User: What surface does this minibinder cover on its target, a Cu-Zn superoxide dismutase from an unclassified Paenibacillus?
Target sequence: MTTTRKLFLCLCLGWTCMGGFDFCVSAQALGNSNQKLALEIPLQNTTGSIIGRAHLSQTAEGVKIRVQAAGLSPGLHGIHFHEKGSCVGPDFTSAGAHFNPFGKQHGLANPLGYHSGDLPNLVVNSEGQANMEMVSKAITLQRDQPGSLIRPEGLSLIIHEQEDDLRTDPTGNSGNRVACGVVK
Starting binder: MSREERRELARRLTRRYFRLRRAGADLADIMEVQQALWDLLQDDPEVRDYWNAHVEADYEEYQAAQ

Model: It covers the target's loops from Leu108 to Val123 and the strand leading from Met132 toward Lys137, and reaches Glu163. The binder's second and third helices supply most of the contacts. All structures and outcomes here are computed, not measured. The baseline is the best design so far, initially the starting binder.

User: Say the first trial changes the binder's leucine 27 to phenylalanine and glutamine 34 to asparagine. Gain, loss or no real change?

Model: A large predicted loss, with no reliable binding pose. On helix 2, Leu27 rests against the target's Val123, while Gln34 meets target Pro120 and Asn121, hydrogen bonding to the latter's backbone. A ring may crowd the first site, or a shorter amide miss the second.

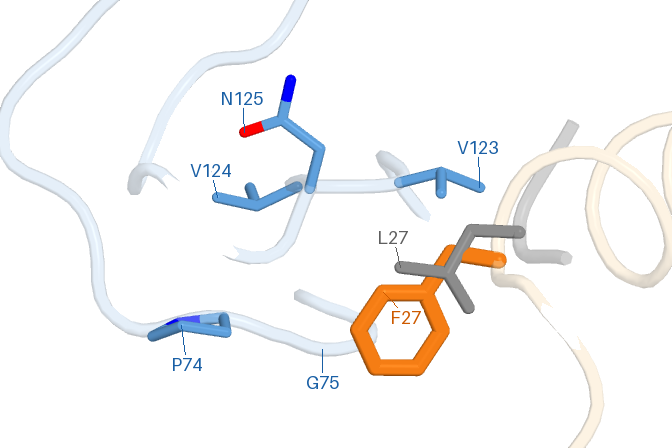
Leucine 27 to phenylalanine near target Gly75 and Val123, with the old side chain gray, the new one orange and target residues blue. The close-ups each come from a single predicted structure, whose polar contacts are dashed; the text counts only contacts that most of the models share.

User: Would tryptophan 38 to tyrosine with arginine 48 to tyrosine bind better or worse?

Model: Far worse, by prediction, and the pose becomes uncertain. Trp38, on helix 2, covers the target's Leu108 and Asp118 through Pro120. Arg48, on helix 3, hydrogen bonds to the target backbone at Leu108, Asn110 and Gly113. Either replacement could be responsible.

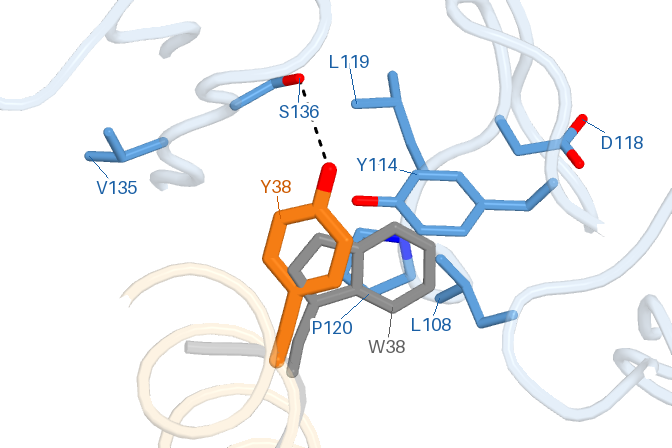
Tryptophan 38 to tyrosine near target Leu108, Leu119 and Pro120.

User: Assuming arginine 21 to histidine and valine 55 to serine were built, would they beat the baseline?

Model: Probably not; they are predicted to fall short. On helix 1, Arg21's salt bridge with target Glu163 gives way to a hydrogen bond, plausibly weaker because histidine is mostly uncharged. Ser55 also loses valine's faint contact with target Arg167.

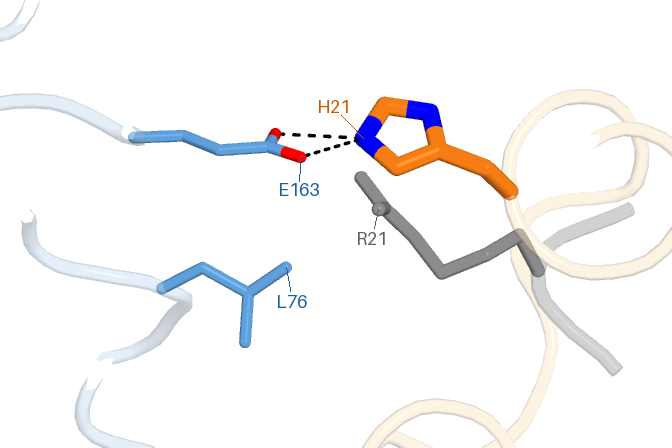
Arginine 21 to histidine near target Leu76 and Glu163.

User: Does methionine 31 to glutamate tend to improve or spoil binding?

Model: It improves predicted binding greatly and becomes the baseline. Both side chains lie against the target's Val123 and Met132, so the changes are elsewhere. Binder Gln35 now touches target Met132 and hydrogen bonds to the backbone of Glu133, while binder Trp38 trades target Asp118 for Tyr114. Helix 2 may settle better, though the contacts don't show why.

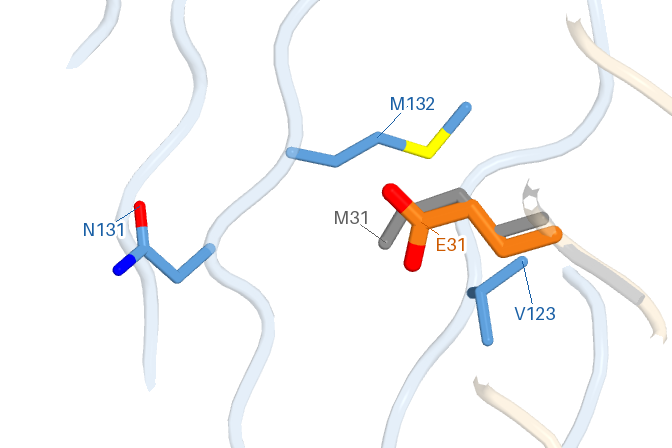
Methionine 31 to glutamate near target Val123 and Met132.

User: Is tryptophan 38 to leucine with arginine 48 to methionine better, worse or the same?

Model: Much worse in the prediction, with no dependable pose. The baseline's Trp38 spans target Leu108, Tyr114, Leu119, Pro120 and Ser136, and hydrogen bonds to Val135's backbone. Leucine is smaller and lacks that donor, though the loss of Arg48's hydrogen bonds may also contribute.

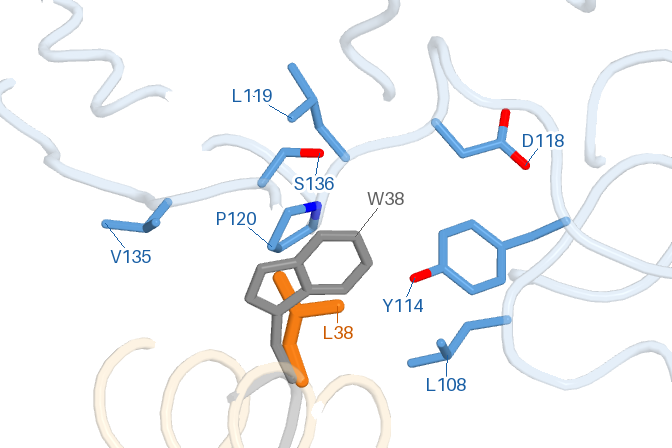
Tryptophan 38 to leucine near target Tyr114 and Val135, with the variant laid onto the earlier design's pose.

User: Say we put in arginine 6 to lysine. Any gain or loss?

Model: No real change is predicted, so the baseline stays. This helix 1 position keeps its charge and has no lasting target contact either way. Binder Gln35 slips off target Met132 without evident cost.

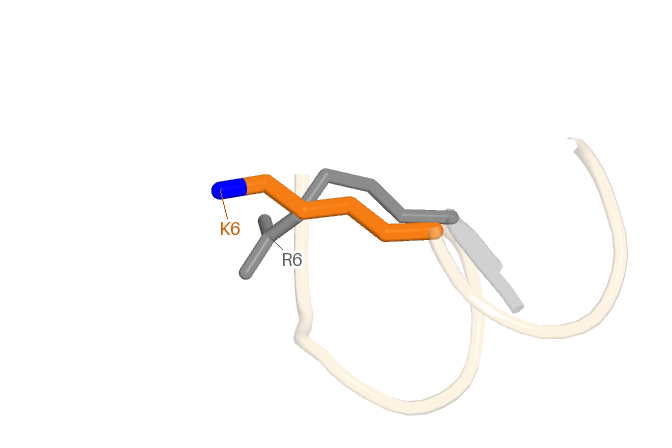
Arginine 6 to lysine, with no target residue close enough to draw.

User: Would glutamate 31 to valine plus arginine 48 to alanine bind better or worse?

Model: Far worse, as modelled, and no convincing pose emerges. Valine is short and branched, perhaps ill suited to reaching target Val123 and Met132 from a helix. Alanine offers little to cover target Leu108 and Tyr114, where Arg48 lies. The effects can't be separated.

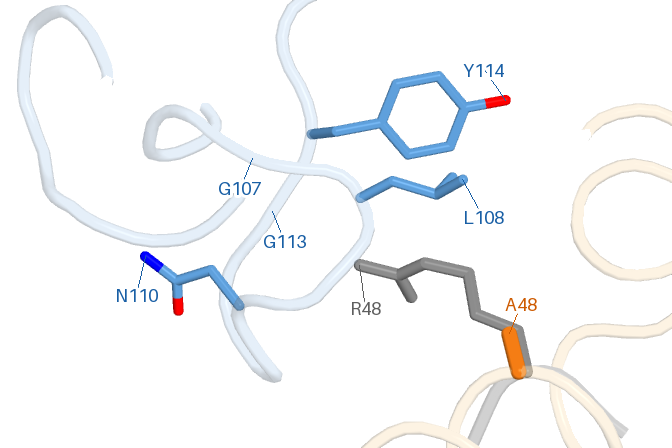
Arginine 48 to alanine near target Leu108 and Tyr114.

User: Would isoleucine 30 to leucine with glutamate 31 to alanine beat the baseline?

Model: Probably not; predicted binding is weaker. Leu30 makes fuller contact with target Leu76, but Ala31 keeps only target Val123, losing Met132. The contacts that Gln35 and Trp38 gained with glutamate also disappear, suggesting that Glu31 helps position its neighbors.

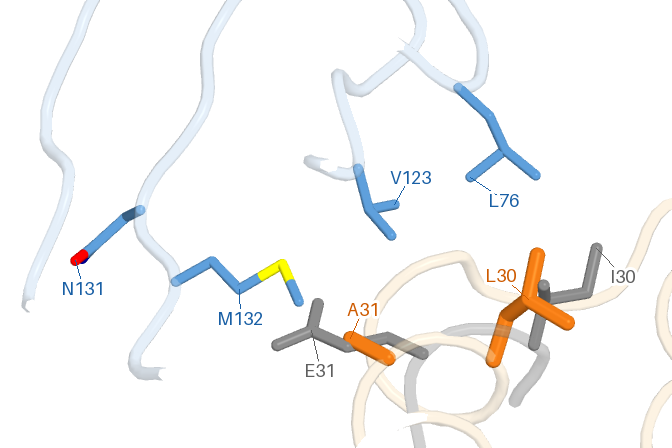
Glutamate 31 to alanine and isoleucine 30 to leucine near target Leu76, Val123 and Met132.

User: Do arginine 21 to aspartate and glutamine 42 to arginine improve or spoil binding?

Model: They spoil predicted binding badly, leaving the pose in doubt. Asp21 replaces a salt bridge partner with an acid near target Glu163. Arg42 puts positive charge by target Lys137, where glutamine hydrogen bonds to the backbone of Val135 and Lys137. Repulsion is plausible at either site.

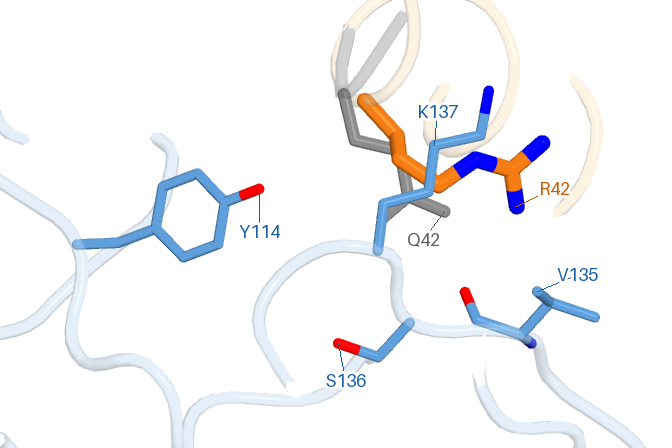
Glutamine 42 to arginine near target Val135 and Lys137, with the variant laid onto the earlier design's pose.

User: Is glutamine 35 to leucine with arginine 48 to leucine better, worse or the same?

Model: Better, by prediction, and both substitutions join the baseline. Leu35 gives up the hydrogen bond to target Glu133 but nestles against Pro120, Met132 and Met134, a fitting nonpolar patch. Leu48 still covers target Leu108 and Tyr114 without arginine's backbone bonds, and binder Asn52 gains a bond to target Asn110's backbone. Neither substitution can take sole credit, but Arg48 appears dispensable.

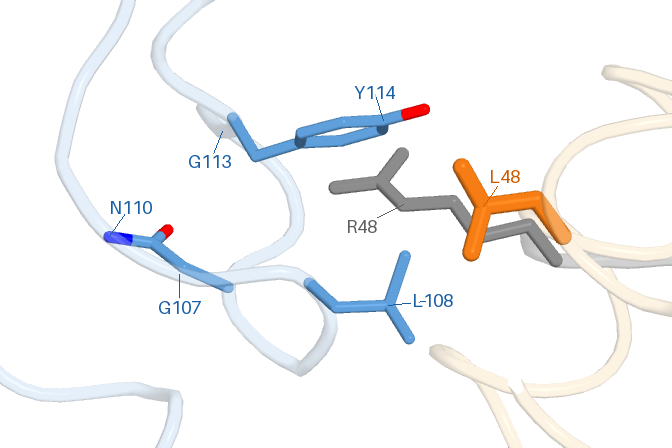
Arginine 48 to leucine near target Leu108 and Tyr114.

User: Say the next trial makes glutamate 31 to aspartate and aspartate 43 to asparagine. Gain or loss?

Model: A large predicted loss, without a trustworthy pose. Aspartate keeps the charge at 31 but has less reach toward target Val123 and Met132. Neutral Asn43 cannot form the salt bridge to target Lys137. Either could matter.

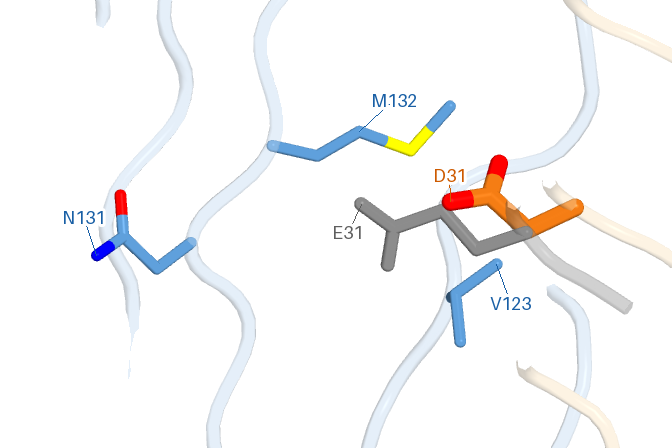
Glutamate 31 to aspartate near target Val123 and Met132.

User: Would arginine 21 to isoleucine bind better or worse?

Model: Far worse, the prediction says. The salt bridge to target Glu163 vanishes, and isoleucine only grazes target Leu76. As the sole substitution, it gives direct evidence that Arg21 matters, probably for its charge and reach.

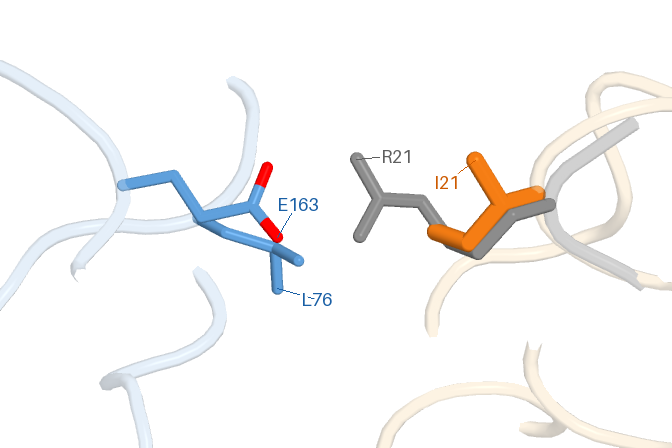
Arginine 21 to isoleucine near target Leu76 and Glu163.

User: Assuming glutamate 31 to leucine and glutamate 56 to isoleucine were built, would they beat the baseline?

Model: Probably not; they are expected to fall short. Leu31 still meets target Val123 and Met132, but binder Leu35 loses touch with Met132. On helix 3, Ile56 exchanges a salt bridge with target Arg167 for contact with Pro111. The added nonpolar surface seems not to repay these losses.

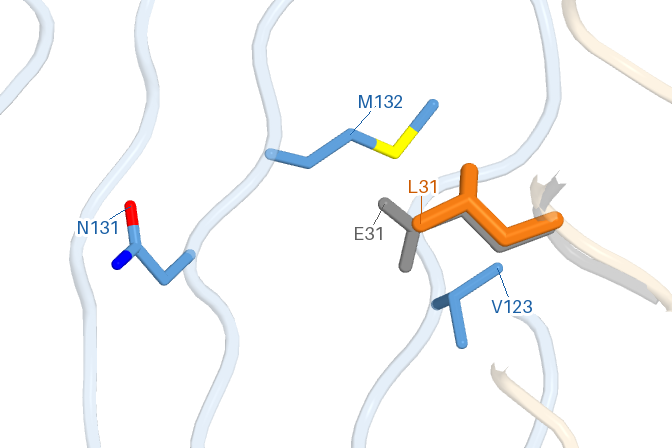
Glutamate 31 to leucine near target Val123 and Met132.

User: Do isoleucine 30 to histidine and glutamate 31 to arginine improve or spoil binding?

Model: They spoil it severely in the prediction. His30 loses the contact Ile30 now has with target Leu76. Arg31 retains target Val123 and Met132 and hydrogen bonds to Asn131's backbone, while binder Tyr17 gains a bond to target Glu163. However, binder Gln34 and Leu35 both leave target Pro120, which may outweigh the new bonds.

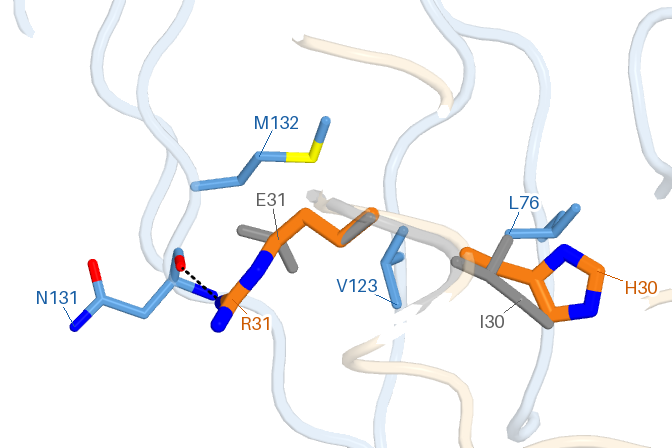
Glutamate 31 to arginine and isoleucine 30 to histidine near target Leu76, Asn131 and Met132.

User: Is tryptophan 38 to glutamate better, worse or the same?

Model: Far worse, as computed. The binder adopts a different pose, with Glu38 against target Leu112 and all of tryptophan's contacts gone. A charged side chain seems a poor match for the largely nonpolar site around target Leu108, Leu119 and Pro120.

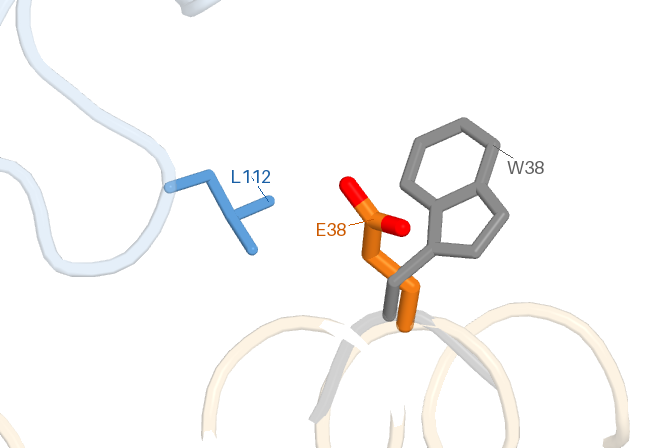
Tryptophan 38 to glutamate near target Leu112, with the old binder laid onto the new pose.

User: Say we introduce arginine 22 to lysine. Gain, loss or no real change?

Model: No real change in predicted binding, and it isn't carried forward. Unlike its neighbor Arg21, this position doesn't steadily engage the target with either side chain.

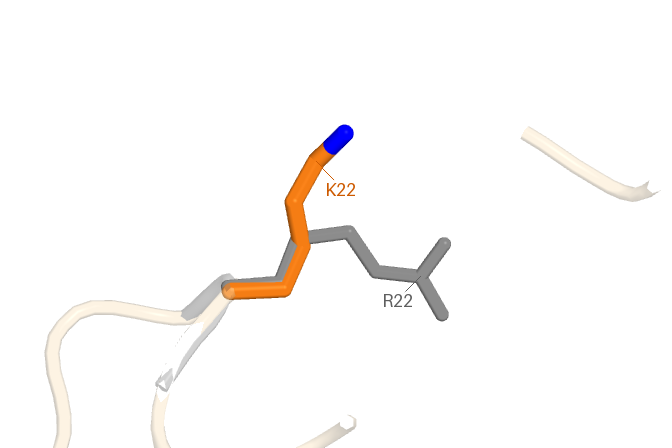
Arginine 22 to lysine, with no target residue close enough to draw.

User: Would leucine 35 to phenylalanine bind better or worse?

Model: Far worse, by prediction. The ring touches the same target residues, Pro120, Met132 and Met134, but binder Trp38 loses target Leu119. The extra bulk may keep the tryptophan from seating properly.

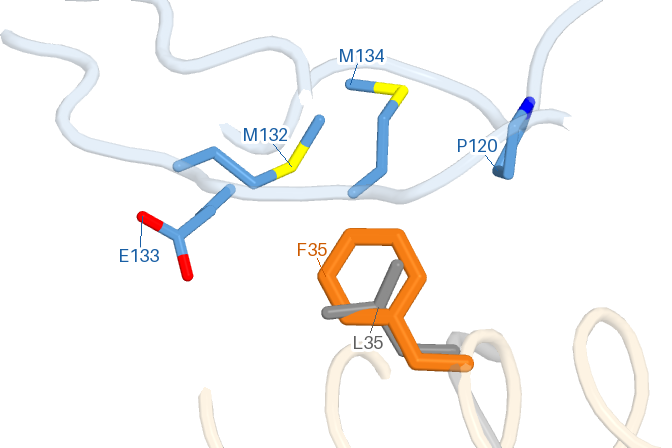
Leucine 35 to phenylalanine near target Pro120, Met132 and Met134.

User: Would asparagine 52 to arginine with tyrosine 62 to alanine beat the baseline?

Model: Most likely, yes; predicted binding improves, and both are kept. Arg52 preserves asparagine's hydrogen bonds to the target backbone at Leu108 and Asn110, adds one at Gly113, and lies along Ala109 through Pro111. It thus takes up the backbone partners Arg48 once had. Position 62 has no sustained target contact either way, so Arg52 is the likelier cause, though it isn't tested alone.

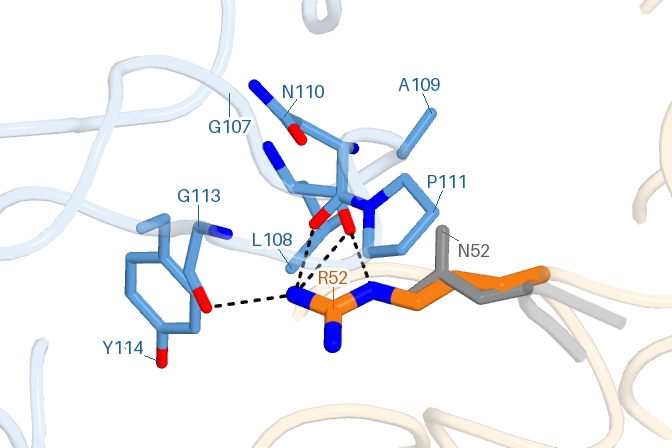
Asparagine 52 to arginine near target Leu108, Asn110 and Gly113.

User: Which design is best overall?

Model: This last one, predicted to bind far better than the start, with a confidently modelled interface. It carries methionine 31 to glutamate, glutamine 35 to leucine, arginine 48 to leucine, asparagine 52 to arginine and tyrosine 62 to alanine.
Final binder: MSREERRELARRLTRRYFRLRRAGADLADIEEVQLALWDLLQDDPEVLDYWRAHVEADYEEAQAAQ

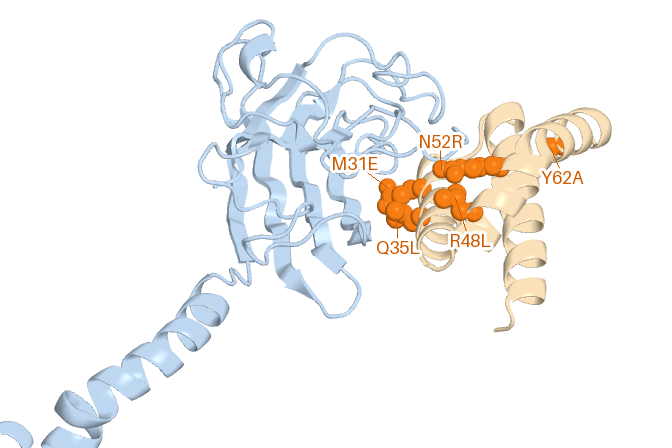
The final complex, with the target pale blue, the binder pale orange and side chains that differ from the start as orange spheres.

User: What does this target want from a binder?

Model: The predictions favor a closely fitted nonpolar center: binder Trp38 across target Leu108, Tyr114, Leu119 and Pro120, Leu35 against the target methionines, and Leu48 over target Leu108 and Tyr114. Around it they favor binder Arg21 opposite target Glu163, Glu31 beside target Val123 and Met132, and Arg52 donating hydrogen bonds to the target's loop backbone. Binder Leu27, Gln34, Gln42 and Asp43 look worth keeping, although each is changed only alongside another residue.

They disfavor a smaller or charged side chain at binder position 38, an aromatic ring at 35, and loss of the positive charge at 21. Every design that replaces Glu31 also fares worse, though always with a second substitution. Conservative changes off the interface, as at 6 and 22, make little predicted difference.